Shaping a nanobody against an XRE family regulator

The surface this nanobody covers is mostly helical, with some adjoining loop, and belongs to an XRE family transcriptional regulator from Pseudomonadota. All structures and outcomes here are computed, and none comes from an assay.

Target sequence: MMLRLWQRERGYSDTDAGAHFGVTRQTWLRWKGGAVPGPAHMIELFRDGVAQPNDFYDLPELVAPRKAA

Starting nanobody: QVQLVESGGGLVQAGGSLRLSCAASGNILSDYRVGWYRQTPGSQRELVATIEMKIGGPAGNTNYVDSVKGRFTISGDNAKNTVYLQMSSLKPEDTAVYYCNLKSADVALFILYDYWGQGTQVTVSS

Folding the sequences together gives this model.
């Protein structure tokens, strides 16, 4: 999930990562667990390259083919 | 269009306090988030704190990065469209240009509005 990579590359705590988008630590943790952000935050996450639609949705038309594990 | 003007920067001794102001003007037609950022030469802008601002309502939730919790307080005056950053227990490493940022989303049009001020210098001497 791109959220986890984005946070790791910057060394942000969960608190700092959440603050970056105006949300609590708890909300940031829920997003990393797959909870779908509200539309305004989703726009920001996509525009800033922090996430992409398939981080939150299994969208066959938008998801690159996956190989078996 | 929205314009942001920061003020309140200056020179202060370590342990001192400053209050920064960010006054927003123009047509702000929806709820928005104001963030204070800071930047030193050779580094990227770093988030400091955010506050959610509601049209016609009281200021909403605040968030702080770990490095400023307990020392900085962000607040808003919705009647004046102005956000403040009260900085206390200042340290030399707080020396930076401080910028305010205003973000507002139009969900129907899938647009993120993103405005920046010109910045105000804060210098903390030892």
């Amino acid at each position: 999930m791109m959220l986890r990579l984005w946070q790791r590359e910057r060394g942000y705590s969960d608190t700092d990562a959440g603050a970056h988008f105006g949300v609590t630590r708890q909300t940031w943790l829920r997003w990393k667990g797959g909870a779908v952000p509200g539309p305004a935050h989703m726009i920001e996450l996509f525009r800033d390259g922090v996430a992409q639609p398939n981080d939150f949705y299994d969208l066959p038309e938008l998801v690159a083919p996956r190989k078996a594990a | 269009q929205v314009q942001l003007v920061e003020s309140g920067g200056g020179l202060v001794q370590a342990g001192g306090s400053l209050r920064l102001s960010c006054a927003a003007s123009g047509n702000i037609l929806s709820d928005y988030r104001v963030g204070w950022y800071r930047q030193t030469p050779g580094s990227q802008r770093e988030l400091v704190a955010t506050i959610e601002m509601k049209i016609g309502g009281p200021a909403g939730n605040t968030n702080y990065v770990d490095s400023v919790k307990g020392r900085f307080t962000i607040s808003g005056d919705n009647a004046k469209n102005t956000v403040y950053l009260q900085m206390s227990s200042l340290k030399p490493e707080d020396t930076a240009v401080y910028y305010c940022n205003l973000k507002s989303a139009d969900v129907a049009l899938f647009i993120l509005y993103d405005y920046w001020g010109q910045g105000t210098q804060v210098t903390v001497s030892s």

Residues are numbered sequentially along each chain, not by an antibody scheme. At the start, the binder's framework lies against the target between S13 and V23, its CDR3 lies along the helix from P39 to R47, and R33 of CDR1 bridges the two patches. Mutations are always in the binder. Each mutant is compared with the baseline, the best design up to that point.

Problem: In CDR3, K103 and L112 rest against target E44, while D106 grazes target I43. Explain whether K103R/D106N/L112A gains or loses predicted affinity.

Solution: Neither; predicted affinity is about conserved, and the baseline stays. R103 forms salt bridges with target E44 and D48, A112 meets target R47, and binder F110 adds contact with target F46. Gains and losses may cancel, but this mutant cannot separate them.

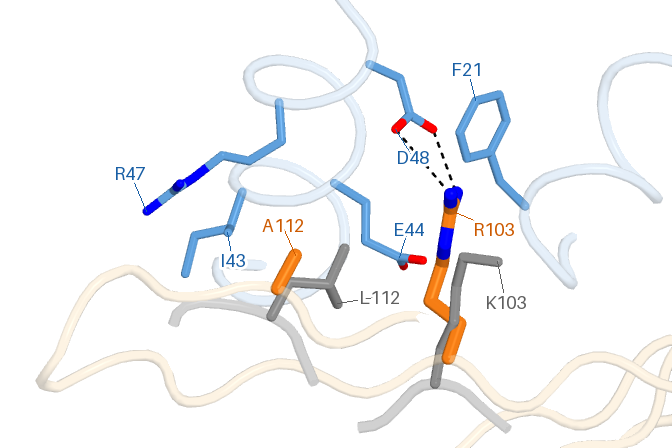
K103R and L112A near target E44, R47 and D48, with old side chains gray, new ones orange and target residues blue. The close-ups each come from a single predicted structure, whose polar contacts are dashed; only those that persist from model to model count as bonds in the text.

Problem: In CDR3, V107 contacts target P39, A40 and I43, F110 lies against target I43 and R47, and I111 brushes I43. Would V107G/F110W/I111F be a gain or a loss for modelled binding?

Solution: A loss, with no reliable placement on the target. Glycine removes a nonpolar side chain and loosens the loop, which could contribute, but no single mutation can be blamed.

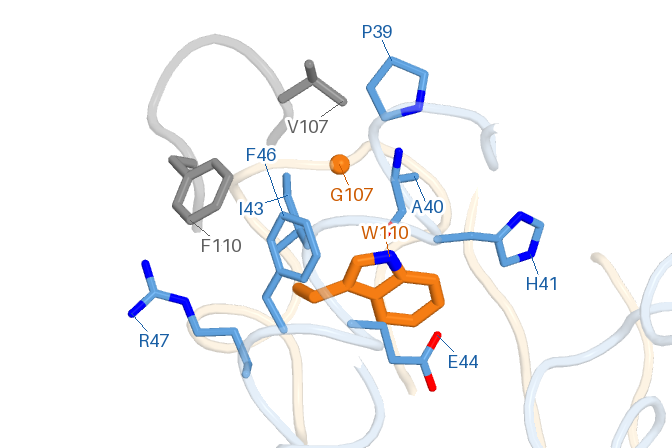
V107G and F110W laid onto the baseline pose, near target P39, A40, I43 and R47.

Problem: Binder R33 touches target F21 and G22, hydrogen-bonds to the F21 backbone and forms a salt bridge with target E44. Is predicted binding better after R33K, or not?

Solution: Not. It is worse, and the complex becomes uncertain. Lysine keeps the charge, but probably cannot serve both backbone and carboxylate as arginine's broad guanidinium group does.

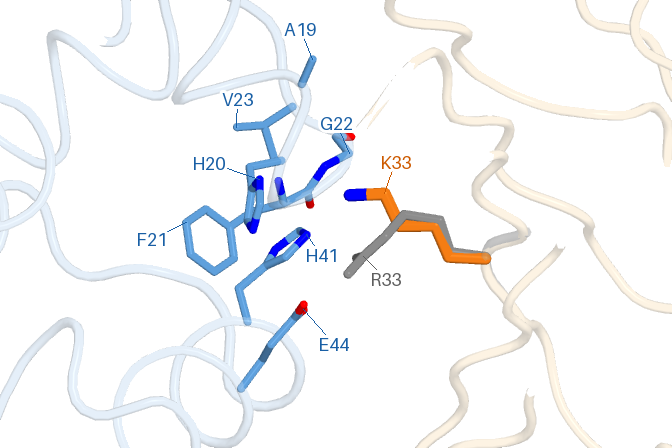
R33K laid onto the baseline pose, near target F21, G22 and E44.

Problem: D106 in CDR3 only skims target I43. Please say whether D106I tends to improve or spoil computed binding.

Solution: It tends to spoil it, leaving no dependable pose. So marginal a contact does not explain this; a branched, nonpolar residue may disturb the shape of the loop.

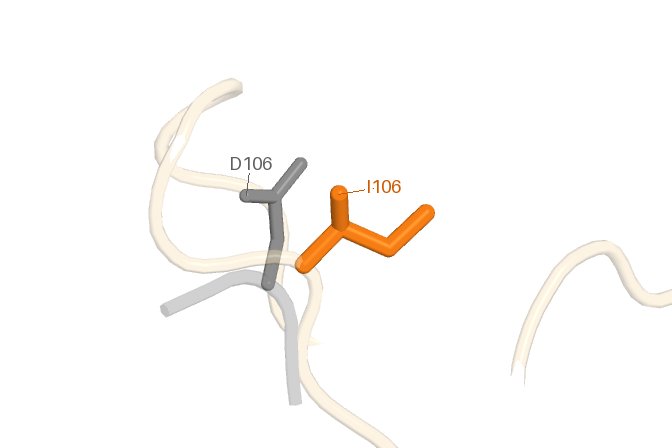
D106I laid onto the baseline pose, with no target residue close enough to draw.

Problem: Binder R33 links the backbone of target F21 to the side chain of target E44. Is R33T a neutral change for predicted binding?

Solution: No, it is detrimental, and the binder's position is unresolved. Threonine has neither the reach nor the charge. Taken with the lysine result, this suggests a need for arginine itself.

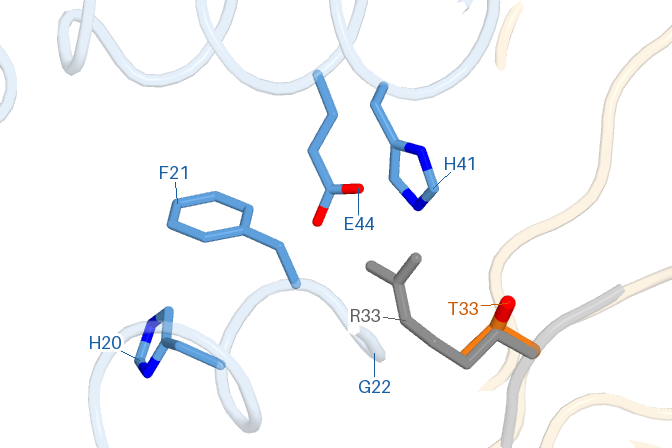
R33T laid onto the baseline pose, near target F21, G22 and E44.

Problem: The ring of binder F110 lies against target I43 and R47, and its backbone hydrogen-bonds to R47. Before F110I goes on an order sheet, is it expected to hurt binding?

Solution: Yes, predicted binding suffers, and no trustworthy complex emerges. Isoleucine offers less surface than the ring, which may matter given the other contacts this baseline has.

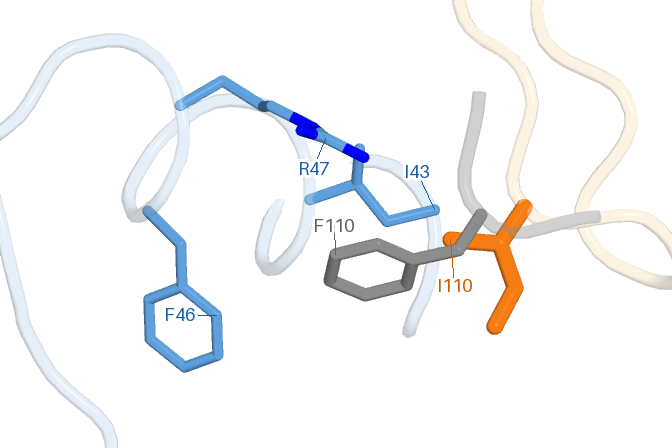
F110I laid onto the baseline pose, near target I43, F46 and R47.

Problem: A105 in CDR3 touches only target A40. Explain whether A105V gains or loses predicted affinity.

Solution: It gains predicted affinity and becomes the baseline. V105 reaches target I43 as well as A40. Elsewhere, binder K103 forms salt bridges with target E44 and D48, and binder T50 hydrogen-bonds to the backbone of target A19. Valine probably fills a small nonpolar gap and seats the loop more snugly.

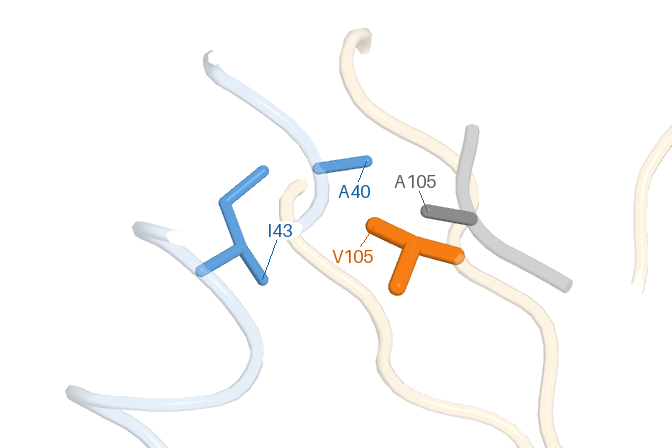
A105V beside target A40 and I43.

Problem: Binder K103 now pairs with target E44 and D48. Would K103R alone be a gain or a loss for modelled binding?

Solution: A gain, and it joins A105V in the baseline. R103 keeps both salt bridges and also lies against E44. Binder V105 picks up E44, while binder L112 loses it and binder N63 loses target V23. The guanidinium group likely spans the neighboring carboxylates better than lysine's amine.

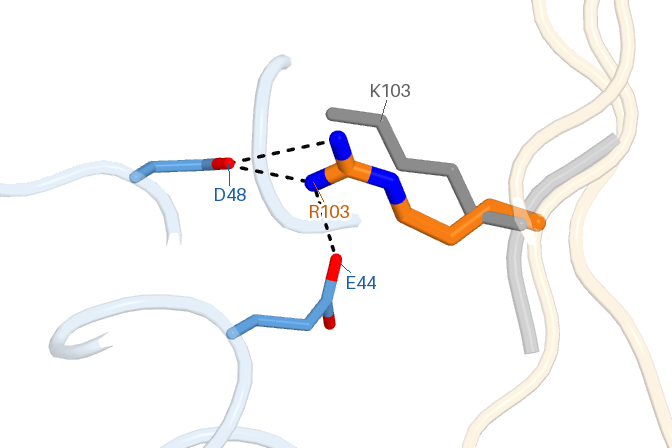
K103R beside target E44 and D48.

Problem: Binder V105 sits against target A40, I43 and E44. Is predicted binding better after V105L, or not?

Solution: Not. It is far worse. L105 keeps A40 and I43 but loses E44, and binder V107 comes away from target P39. The space seems to suit valine, with alanine underfilling it and leucine nudging the loop aside.

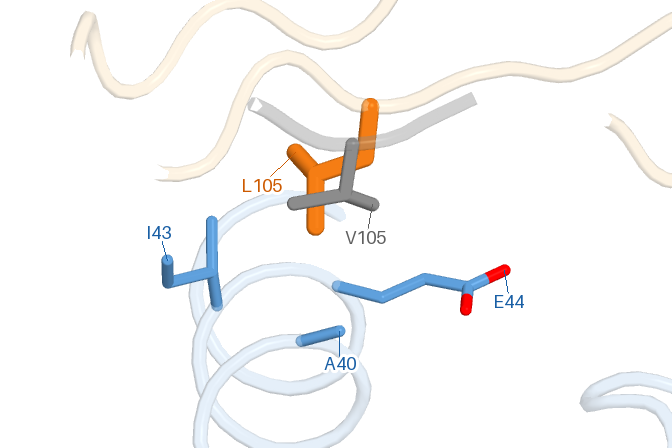
V105L beside target A40, I43 and E44.

Problem: Binder V107 nestles among target P39, A40 and I43. Could you tell me whether V107F tends to improve or spoil computed binding?

Solution: It spoils it badly. F107 retains only P39, and binder V105 loses target E44. The ring is probably too bulky for the spot that valine occupies.

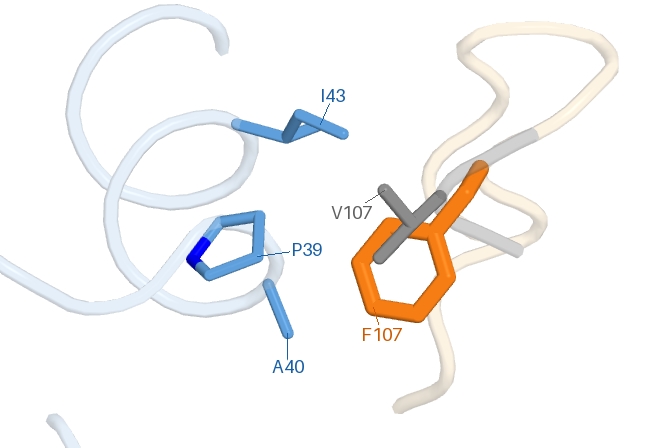
V107F beside target P39, A40 and I43.

Problem: In this baseline, binder L112 leans on target R47. Is L112Q a neutral change for predicted binding?

Solution: No, it is beneficial, and it is carried forward. Q112 contacts target E44 and R47 and hydrogen-bonds to target D48. Amid these charged residues, an amide likely fits better than leucine, whose side chain cannot form hydrogen bonds.

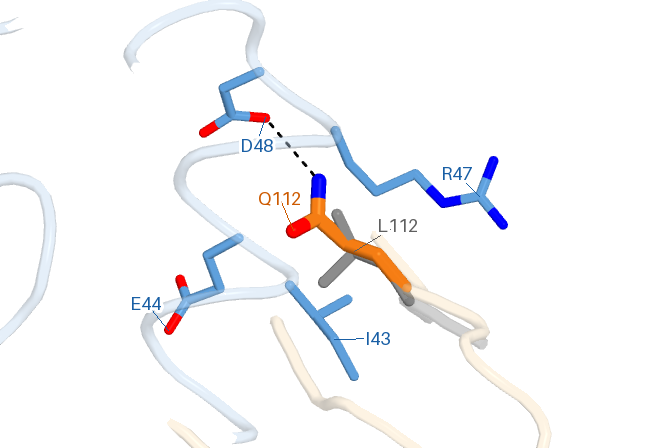
L112Q beside target E44, R47 and D48.

Problem: Binder F110 still contacts target I43 and R47, but the baseline now carries K103R/A105V/L112Q. Before ordering F110I in this setting, should I expect it to hurt binding?

Solution: No, it is predicted to be essentially neutral, and the baseline keeps F110. I110 holds I43 and the backbone hydrogen bond to R47, though it no longer rests against R47. The same mutation harmed the starting design, so improved contacts nearby may now make up for the missing ring.

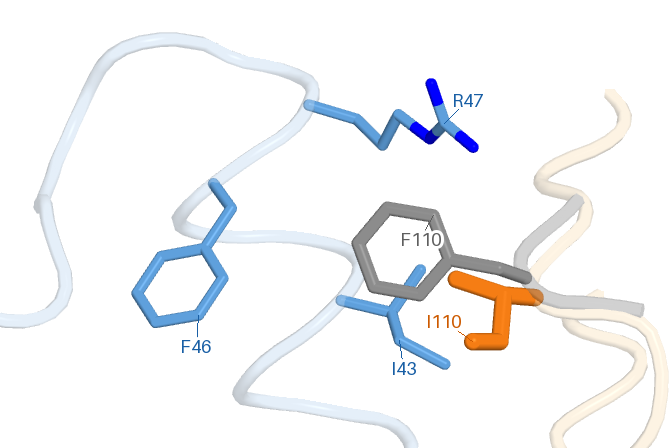
F110I beside target I43, F46 and R47.

Problem: Binder F110 covers the nonpolar side chain of target I43 and touches target R47. Explain whether F110Q gains or loses predicted affinity.

Solution: It loses a great deal of predicted affinity, and its pose is in doubt. Since this baseline tolerates isoleucine, the likely trouble is placing a polar amide against a greasy surface.

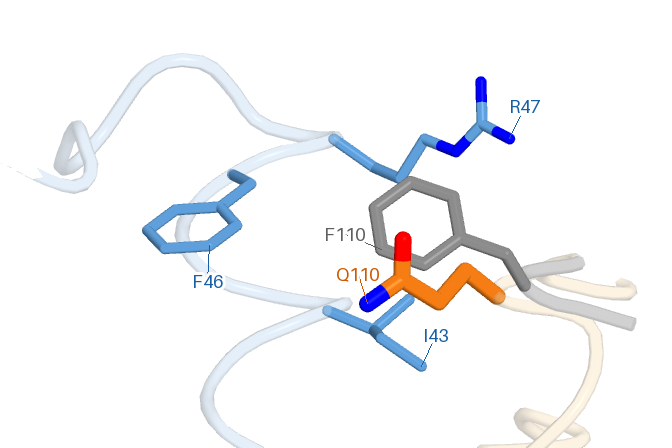
F110Q laid onto the baseline pose, near target I43, F46 and R47.

Problem: Binder D106 makes only glancing contact with target I43. Would D106G be a gain or a loss for modelled binding?

Solution: A large loss, with no settled arrangement of the two proteins. Again the contacts offer no explanation. Isoleucine and glycine both do harm, whereas asparagine appeared in a neutral combination, so a small polar side chain may help shape CDR3.

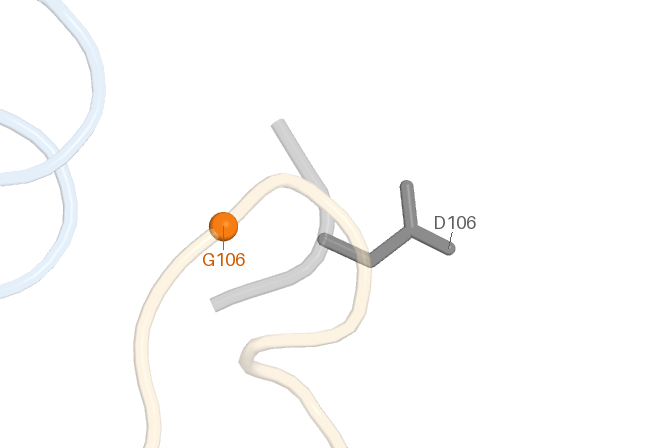
D106G, with no target residue close enough to draw.

Problem: In CDR2, T50 skims target A19 and G22, and E52 skims G22. In CDR3, F110 contacts target I43 and R47. Is predicted binding better after T50V/E52Q/F110W, or not?

Solution: Better, yes, and all three mutations enter the baseline. W110 lies against target I43 and F46 and keeps the backbone hydrogen bond to R47. V50 remains marginal, and Q52 has no consistent contact. Binder E46 gains a hydrogen bond to target Y12, binder N63 shifts its hydrogen bond from the backbone of target G22 to that of V23, and binder R33 loses contact with G22. The larger ring may cover the nonpolar patch better, but the credit belongs to the set.

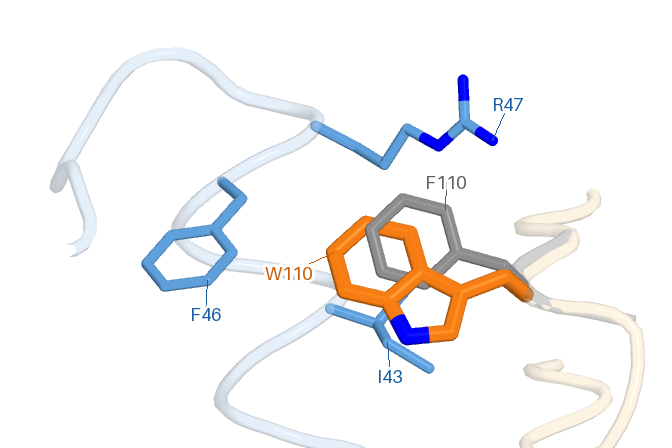
F110W beside target I43, F46 and R47.

Problem: Binder R103 lies against target E44 and forms salt bridges with E44 and D48. Please say whether the reversion R103K tends to improve or spoil computed binding.

Solution: It spoils it severely, and no convincing pose remains. This agrees with the earlier preference for arginine, although previous baselines did dock with lysine. The remodelled interface may depend more heavily on arginine's geometry.

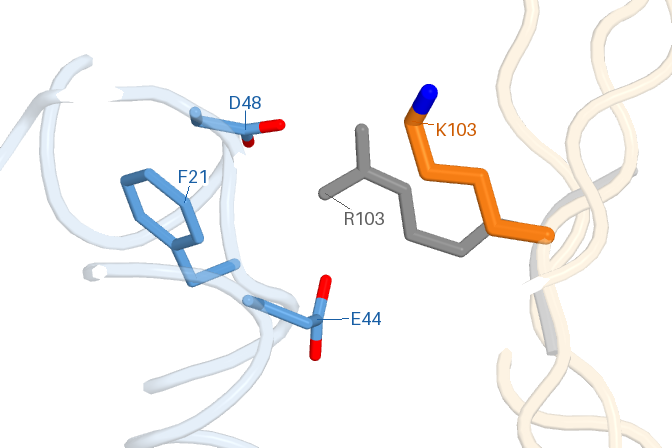
R103K laid onto the baseline pose, near target E44 and D48.

Problem: Binder R103 supplies positive charge between target E44 and D48. Is R103W a neutral change for predicted binding?

Solution: No, it is strongly detrimental, and the binder cannot be placed reliably. Tryptophan cannot form salt bridges and probably crowds the acidic pair without balancing its charge.

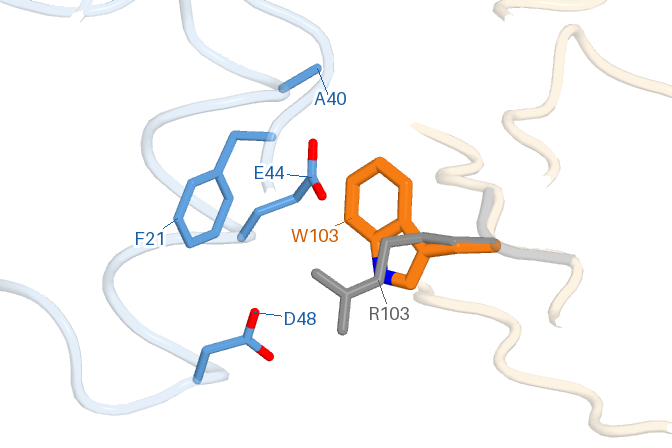
R103W laid onto the baseline pose, near target A40, E44 and D48.

Problem: Binder R103 pairs with target E44 and D48, W110 covers target I43 and F46, and Q112 hydrogen-bonds to D48. Before R103N/W110L/Q112F is ordered, is it expected to hurt binding?

Solution: Yes, predicted binding suffers greatly, and the complex is poorly defined. The mutant removes a positive charge, an aromatic ring and the amide at 112 together. Each could matter, and their shares are unknown.

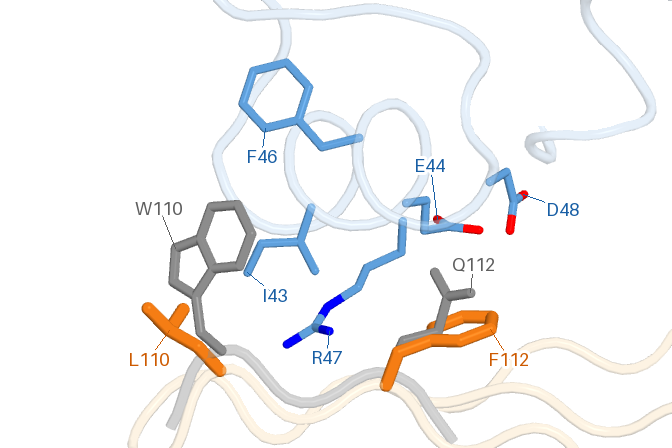
W110L and Q112F laid onto the baseline pose, near target I43, E44, F46, R47 and D48.

The best design overall carries T50V/E52Q/K103R/A105V/F110W/L112Q. It is predicted to bind far better than the start, with a confidently modelled interface.

Final nanobody: QVQLVESGGGLVQAGGSLRLSCAASGNILSDYRVGWYRQTPGSQRELVAVIQMKIGGPAGNTNYVDSVKGRFTISGDNAKNTVYLQMSSLKPEDTAVYYCNLRSVDVALWIQYDYWGQGTQVTVSS

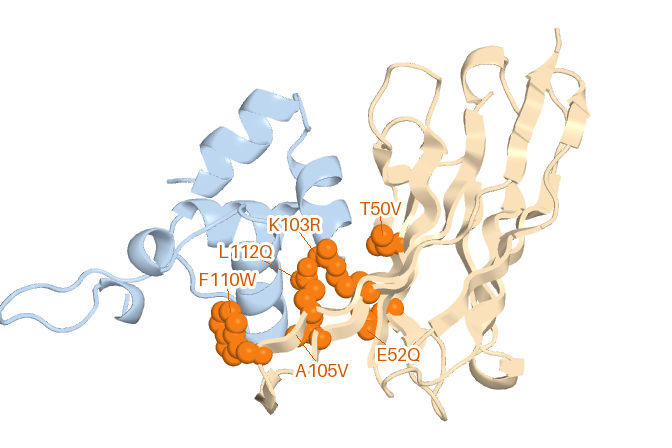
The final complex, with the target pale blue, the binder pale orange and the side chains that differ from the start as orange spheres.

For this target, the predictions favor arginine at binder position 33, joining the target's F21 backbone and E44, and at 103, pairing with target E44 and D48. Glutamine at 112 suits the same charged patch. Against target P39, A40 and I43, they favor compact valines at 105 and 107. Position 110 does best with a large nonpolar side chain over target I43 and F46, tryptophan in the best design, though its benefit is not isolated. Binder E46, L47, N63, V65 and D66 supply framework contacts between target Y12 and V23, but none is tested by mutation.

The predictions argue against replacing either arginine, even with lysine, against leucine at 105 or phenylalanine at 107, and against a polar amide at 110. They also favor keeping aspartate at 106 over isoleucine or glycine, even though it hardly meets the target.